Designing a minibinder for peptidyl-prolyl cis-trans isomerase C

The starting design is a helical minibinder of 67 residues that rests its first two helices against peptidyl-prolyl cis-trans isomerase C.

Target sequence: MAKTAAALHILVKEEKLALDLLEQIKNGADFGKLAKKHSICPSGKRGGDLGEFRQGQMVPAFDKVVFSCPVLEPTGPLHTQFGYHIIKVLYRN

Starting binder sequence: SHANNFYMQLIFVKLVKKLGLEKYLDELNDIYDEVAAQFDAENMSEEDYKRFEAMAEKALKEFAKQQ

In silico complex, binder last:
Amino acid sequence: MAKTAAALHILVKEEKLALDLLEQIKNGADFGKLAKKHSICPSGKRGGDLGEFRQGQMVPAFDKVVFSCPVLEPTGPLHTQFGYHIIKVLYRN
Amino acid sequence: SHANNFYMQLIFVKLVKKLGLEKYLDELNDIYDEVAAQFDAENMSEEDYKRFEAMAEKALKEFAKQQ
């Protein structure tokens, strides 16, 4: 079982924007550049970089996606009370 | 840890959405950094999260009055 992961993250208010950004990323757009431009989460200032964290430390819905999705594949949108999340797991250890 | 920082960020986003301040991203990042610096992300209790939320809301409301 993986114990740690590092991920990039974008949070936006509207589903339409989340879907558009996800499509752009899948087509080769720079995740970090889009995070800086669009993410309403403070981590967007650093390209969405959440750093490294241990399994079980994040909100449950987010944690489940991070430790089950394909590494390096942009995933989402995940809908929460905070908005729509796009996630890209960089590695798991 | 980075997980506690992420929780603080989500609380902050909730407040930003509640107050309708989404368009002020750069100013909001500065406010987040200032308030978050008063807390130890490695040692956040439930009461610390409540204090963070209260301090962040106070700061955001003060910012909103000046716009």
């Amino acid at each position: 079982m993986a114990k740690t992961a590092a991920a990039l993250h974008i949070l936006v208010k509207e589903e339409k924007l989340a879907l558009d950004l996800l499509e752009q990323i899948k087509n080769g757009a720079d995740f970090g550049k889009l995070a800086k431009k669009h993410s309403i989460c403070p981590s967007g200032k650093r390209g969405g970089d959440l750093g490294e964290f241990r399994q079980g430390q994040m909100v449950p819905a987010f944690d489940k996606v991070v430790f089950s999705c394909p590494v390096l594949e942009p995933t989402g949108p995940l809908h929460t009370q905070f908005g729509y999340h796009i996630i890209k797991v960089l590695y798991r250890n | 840890s980075h997980a506690n920082n992420f929780y603080m960020q989500l609380i902050f986003v909730k407040l930003v959405k509640k107050l309708g301040l989404e368009k002020y991203l750069d100013e909001l990042n500065d406010i987040y950094d200032e308030v978050a610096a008063q807390f130890d992300a490695e040692n956040m209790s439930e009461e610390d999260y409540k204090r963070f939320e209260a301090m962040a809301e106070k700061a955001l409301k003060e910012f909103a009055k000046q716009q």

On binder helix 1, F6, Y7, L10 and V13 meet a largely nonpolar surface that includes target M58, F62, F82 and I40, while binder Q9 hydrogen-bonds to target S43. On helix 2, L25, N29 and Y32 lie against target I40, K45 and P42, respectively.

All structures and binding effects here are predicted rather than measured, and may be mistaken. Each design mutates the baseline, meaning the best binder so far.

1. Consider L10E. Does it raise, lower or preserve predicted binding? Result: Lowers it. Binder L10 rests against target F82, whereas the glutamate variant cannot be placed reliably on the target. A charged group that prefers water probably makes a poor partner for this aromatic ring. L10 stays.

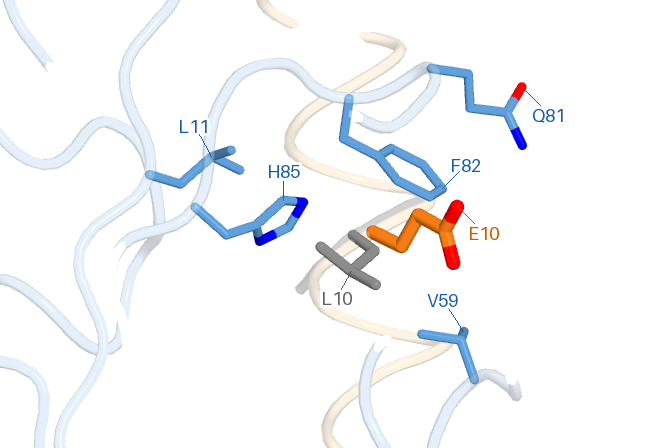
L10E laid onto the baseline's pose near target L11, V59 and F82, with the old side chain gray, the new one orange and target residues blue. Throughout, dashed lines are the polar contacts of just the one model drawn; the text goes by what most predictions agree on, which may be fewer bonds.

2. Can you tell whether A3I, L10I and I11V together improve or worsen predicted binding? Result: They worsen it. In the baseline, binder A3 touches target Q57, and binder L10 meets target F82, which binder I11 only grazes. The variant's placement is uncertain, and no single mutation can be blamed. None is kept.

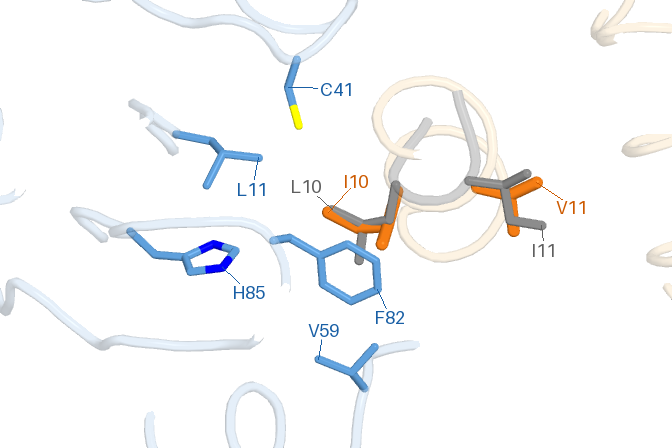
L10I and I11V beside target L11, V59 and F82.

3. Suppose you might order the Q9V variant. Is it expected to bind better or worse than the baseline? Result: Worse. Binder Q9 lies along target C41, P42 and S43, hydrogen-bonding to that serine's backbone and side chain. Valine's side chain cannot make those bonds, which may explain why no dependable pose emerges. Q9 stays.

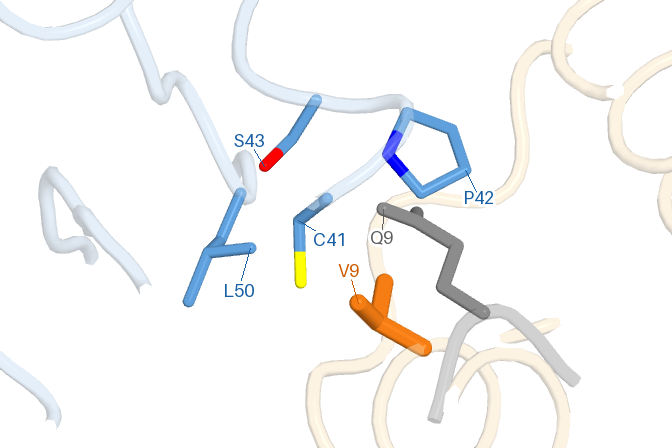
Q9V beside target C41, P42 and S43.

4. Consider F6L. Does it raise, lower or preserve computed binding? Result: Raises it greatly. Binder F6 sits among target H9, L50, M58 and F62, and leucine keeps all but L50. Binder H2 and A3 also lose touch with target G51 and Q57. Lost contacts do not explain a gain, though the smaller side chain may fit the pocket with less strain. F6L joins the baseline.

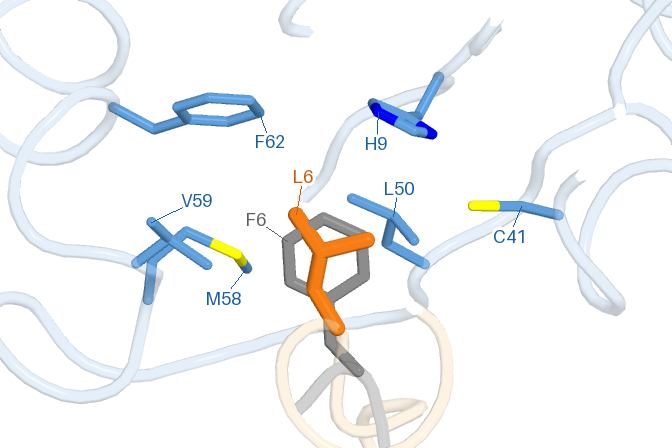
F6L among target H9, L50, M58 and F62.

5. Can you tell whether N4V improves or worsens modelled binding? Result: Worsens it. Binder N4, in the loop before helix 1, touches target L50 and hydrogen-bonds to the backbone of target D49. Valine keeps the packing but loses the bond, a likely cause of the drop. N4 stays.

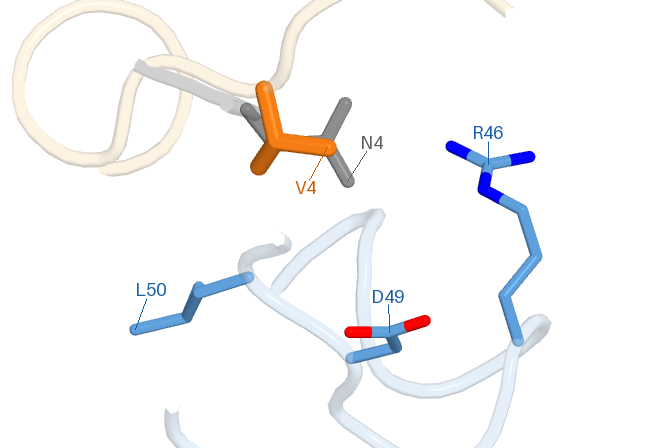
N4V beside target R46, D49 and L50.

6. Would you expect the N29K variant to bind better or worse than the baseline? Result: Neither; the prediction is about the same. On helix 2, binder N29 touches target K45. Lysine keeps that contact, reaches target P42 and hydrogen-bonds to the backbone of target S39, while binder Q9 picks up target C41. The extra contacts bring no clear benefit, so N29 stays.

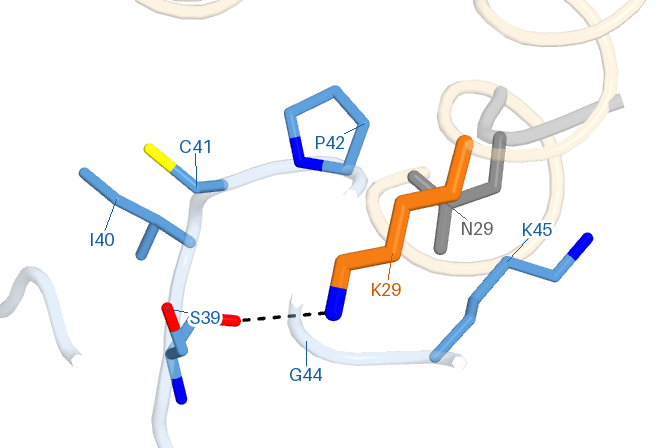
N29K beside target S39, P42 and K45.

7. Consider L6N. Does it raise, lower or preserve predicted binding? Result: Lowers it sharply. Binder L6 nestles against target H9, M58 and F62, but the asparagine variant finds no reliable position. The two side chains are similar in size, which suggests that the cost comes from burying a polar amide in a greasy pocket. L6 stays.

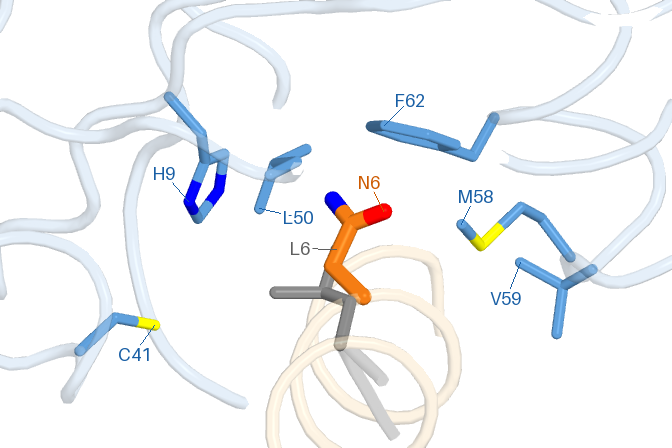
L6N among target H9, M58 and F62.

8. Can you tell whether S1K, Q9V and V13W improve or worsen computed binding? Result: They worsen it greatly. Binder S1 only brushes target E52, but binder Q9 bonds to target S43, and binder V13 fits against target L11, I40 and C41. The variant has no trustworthy pose. Lost hydrogen bonds and tryptophan's bulk could both contribute, and the baseline stands.

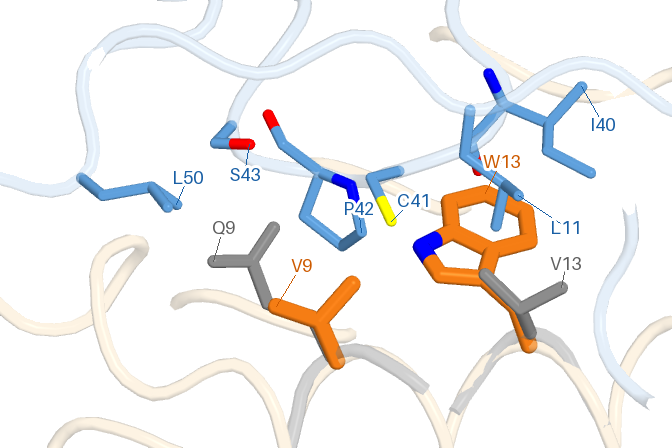
Q9V and V13W laid onto the baseline's pose near target L11, I40 and S43.

9. Suppose you might order the variant with N4T, Q9I and V13M. Is it expected to bind better or worse? Result: Far worse. The mutations replace binder residues that bond to target D49 and S43 and press against target L11, I40 and C41. The new contacts cannot be read with confidence. A nonpolar position 9 is again a suspect, though not isolated here. All are dropped.

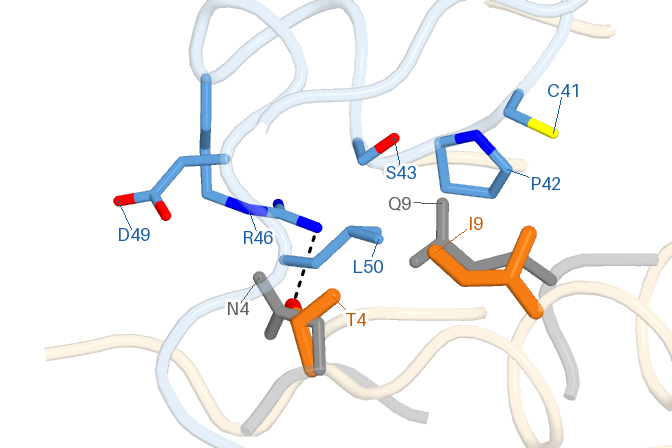
N4T and Q9I beside target S43, D49 and L50.

10. Consider L6M. Does it raise, lower or preserve modelled binding? Result: Lowers it. At binder position 6, methionine touches target H9, M58 and F62 just as leucine does, so the contacts leave the drop unexplained. L6 stays.

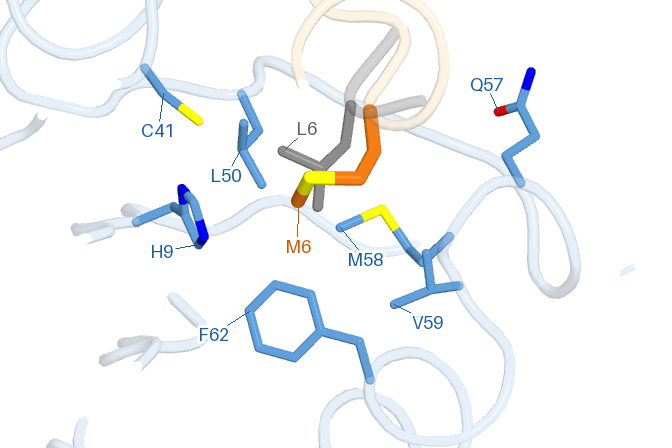
L6M among target H9, M58 and F62.

11. Can you tell whether N4V, Q9E and N29K together improve or worsen predicted binding? Result: They improve it. Binder V4 gives up the bond to target D49, but now touches target S43 and L50 and forms a backbone-to-backbone hydrogen bond with the latter. Binder E9 keeps the bonds to target S43 and adds contact with target C41. Binder K29 again reaches target S39 and P42. Glutamate may accept hydrogen bonds better than glutamine, but Q9E is never tested alone, so the credit belongs to the set. All three join the baseline.

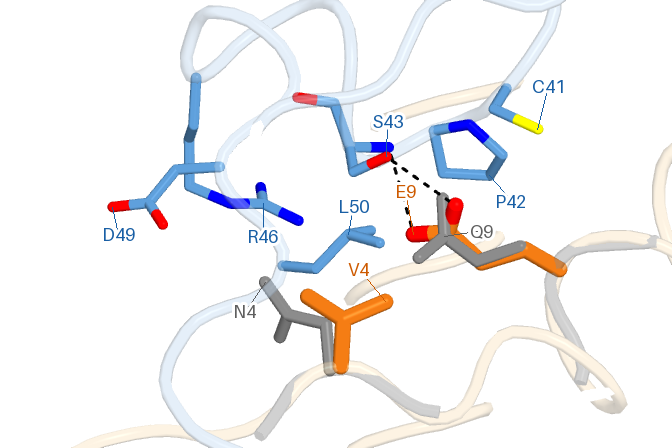
Q9E and N4V beside target C41, S43 and L50.

12. Would you expect the variant with V13L, K17N and K29R to bind better or worse? Result: Far worse, by prediction. Binder L13 loses target L11, binder R29 loses target S39 and P42, and binder E9 loses target C41. Replacing binder K17 removes a like charge near target K13, but any relief is apparently outweighed. None is kept.

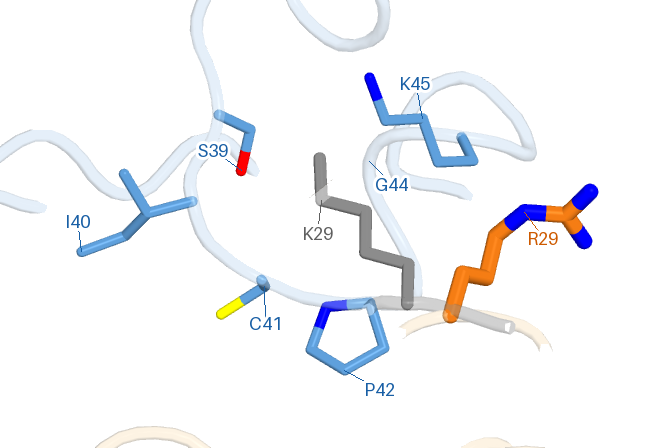
K29R beside target S39, P42 and K45.

13. Consider L6M on the present baseline. Does it raise, lower or preserve computed binding? Result: Raises it. Here binder L6 touches only target M58 and F62, while methionine also reaches target H9 and V59. In design 10 the same mutation adds no partners, so the intervening mutations may seat the helix in a way that suits a longer, flexible side chain. M6 is carried forward.

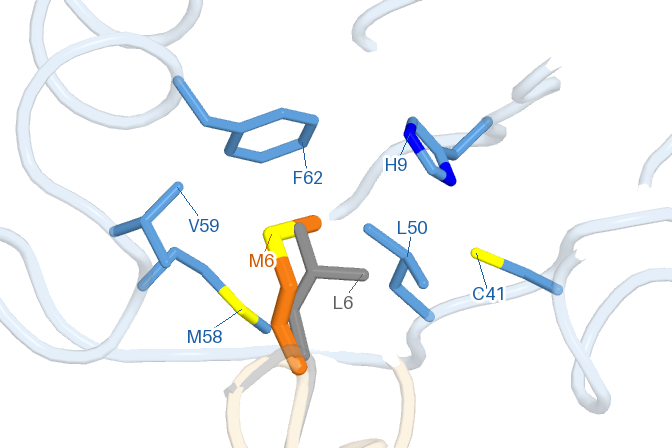
L6M among target H9, M58, V59 and F62.

14. Can you tell whether K29H improves or worsens modelled binding? Result: Worsens it. Histidine trades lysine's hydrogen bond with the backbone of target S39 for one with that of target C41, and binder M6 loses target H9. These shifts may outweigh the friendlier charges around target K13, which gains a salt bridge with binder E22 and is no longer close to binder K17. K29 stays.

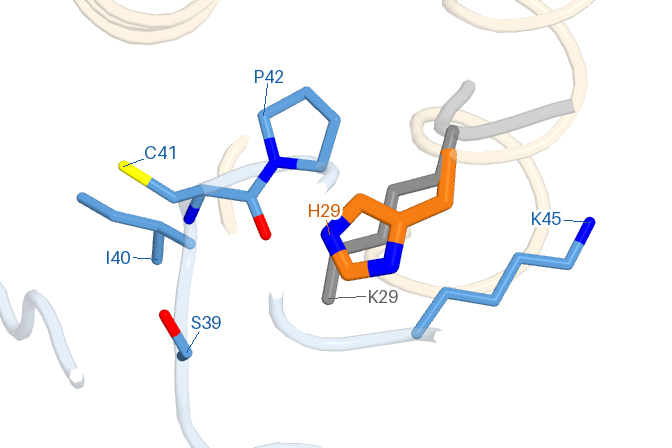
K29H beside target S39, C41, P42 and K45.

15. Suppose you might order the A56L variant. Is it expected to bind better or worse? Result: Better. Binder position 56 lies on helix 3, where neither residue makes lasting contact with the target. Binder F12 does gain contact with target P42, so leucine may act indirectly by adjusting how the binder's helices pack. A56L joins the baseline.

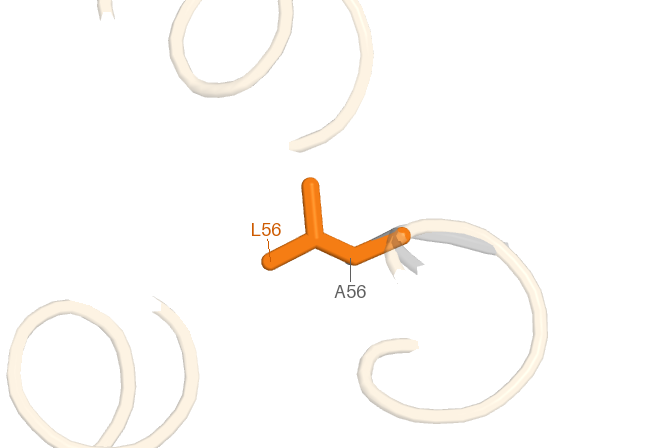
A56L, with no target residue near enough to be drawn.

16. Consider Y32L. Does it raise, lower or preserve predicted binding? Result: Lowers it sharply. Binder Y32, on helix 2, lies against target P42, and the leucine variant has no dependable placement. Aromatic rings often stack well on proline, and leucine probably cannot replace that broad face. Y32 stays.

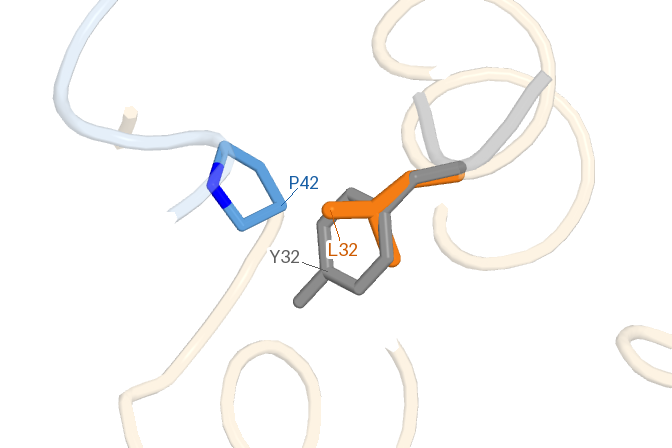
Y32L laid onto the baseline's pose beside target P42.

The best overall is design 15, which differs from the start by N4V, F6M, Q9E, N29K and A56L. It is predicted to bind far better, with a confidently modelled interface.

Final binder sequence: SHAVNMYMELIFVKLVKKLGLEKYLDELKDIYDEVAAQFDAENMSEEDYKRFEAMLEKALKEFAKQQ

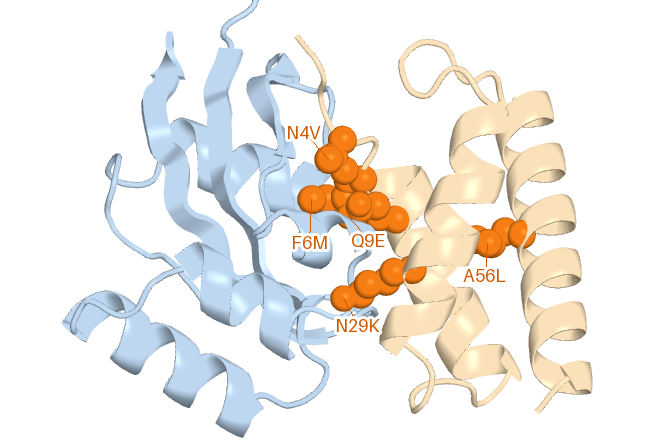
The whole final complex, with the target pale blue, the binder pale orange and side chains that differ from the start as orange spheres.

The predictions favor a nonpolar, nonaromatic side chain at binder position 6, in the pocket of target H9, M58 and F62. Whether leucine or methionine does better depends on the surrounding sequence. Nearby, binder Y7 covers target M58 and V59, binder L10 meets target F82, and binder V13 fits against target L11 and I40.

Along target S39 to K45, they favor a hydrogen-bond acceptor at binder position 9 for target S43, and tyrosine at binder position 32 for target P42. Binder E9, V4 and K29 are favored as a set. Leucine is preferred at binder position 56, away from the interface. In the final model, binder D30 and D33 also form salt bridges with target K45, and D33 with target R46, though no design tests them.

The predictions argue against asparagine at binder position 6, valine at 9, glutamate at 10, histidine at 29 and leucine at 32. Larger residues at binder position 13 also deserve caution, although they are only tried alongside other mutations.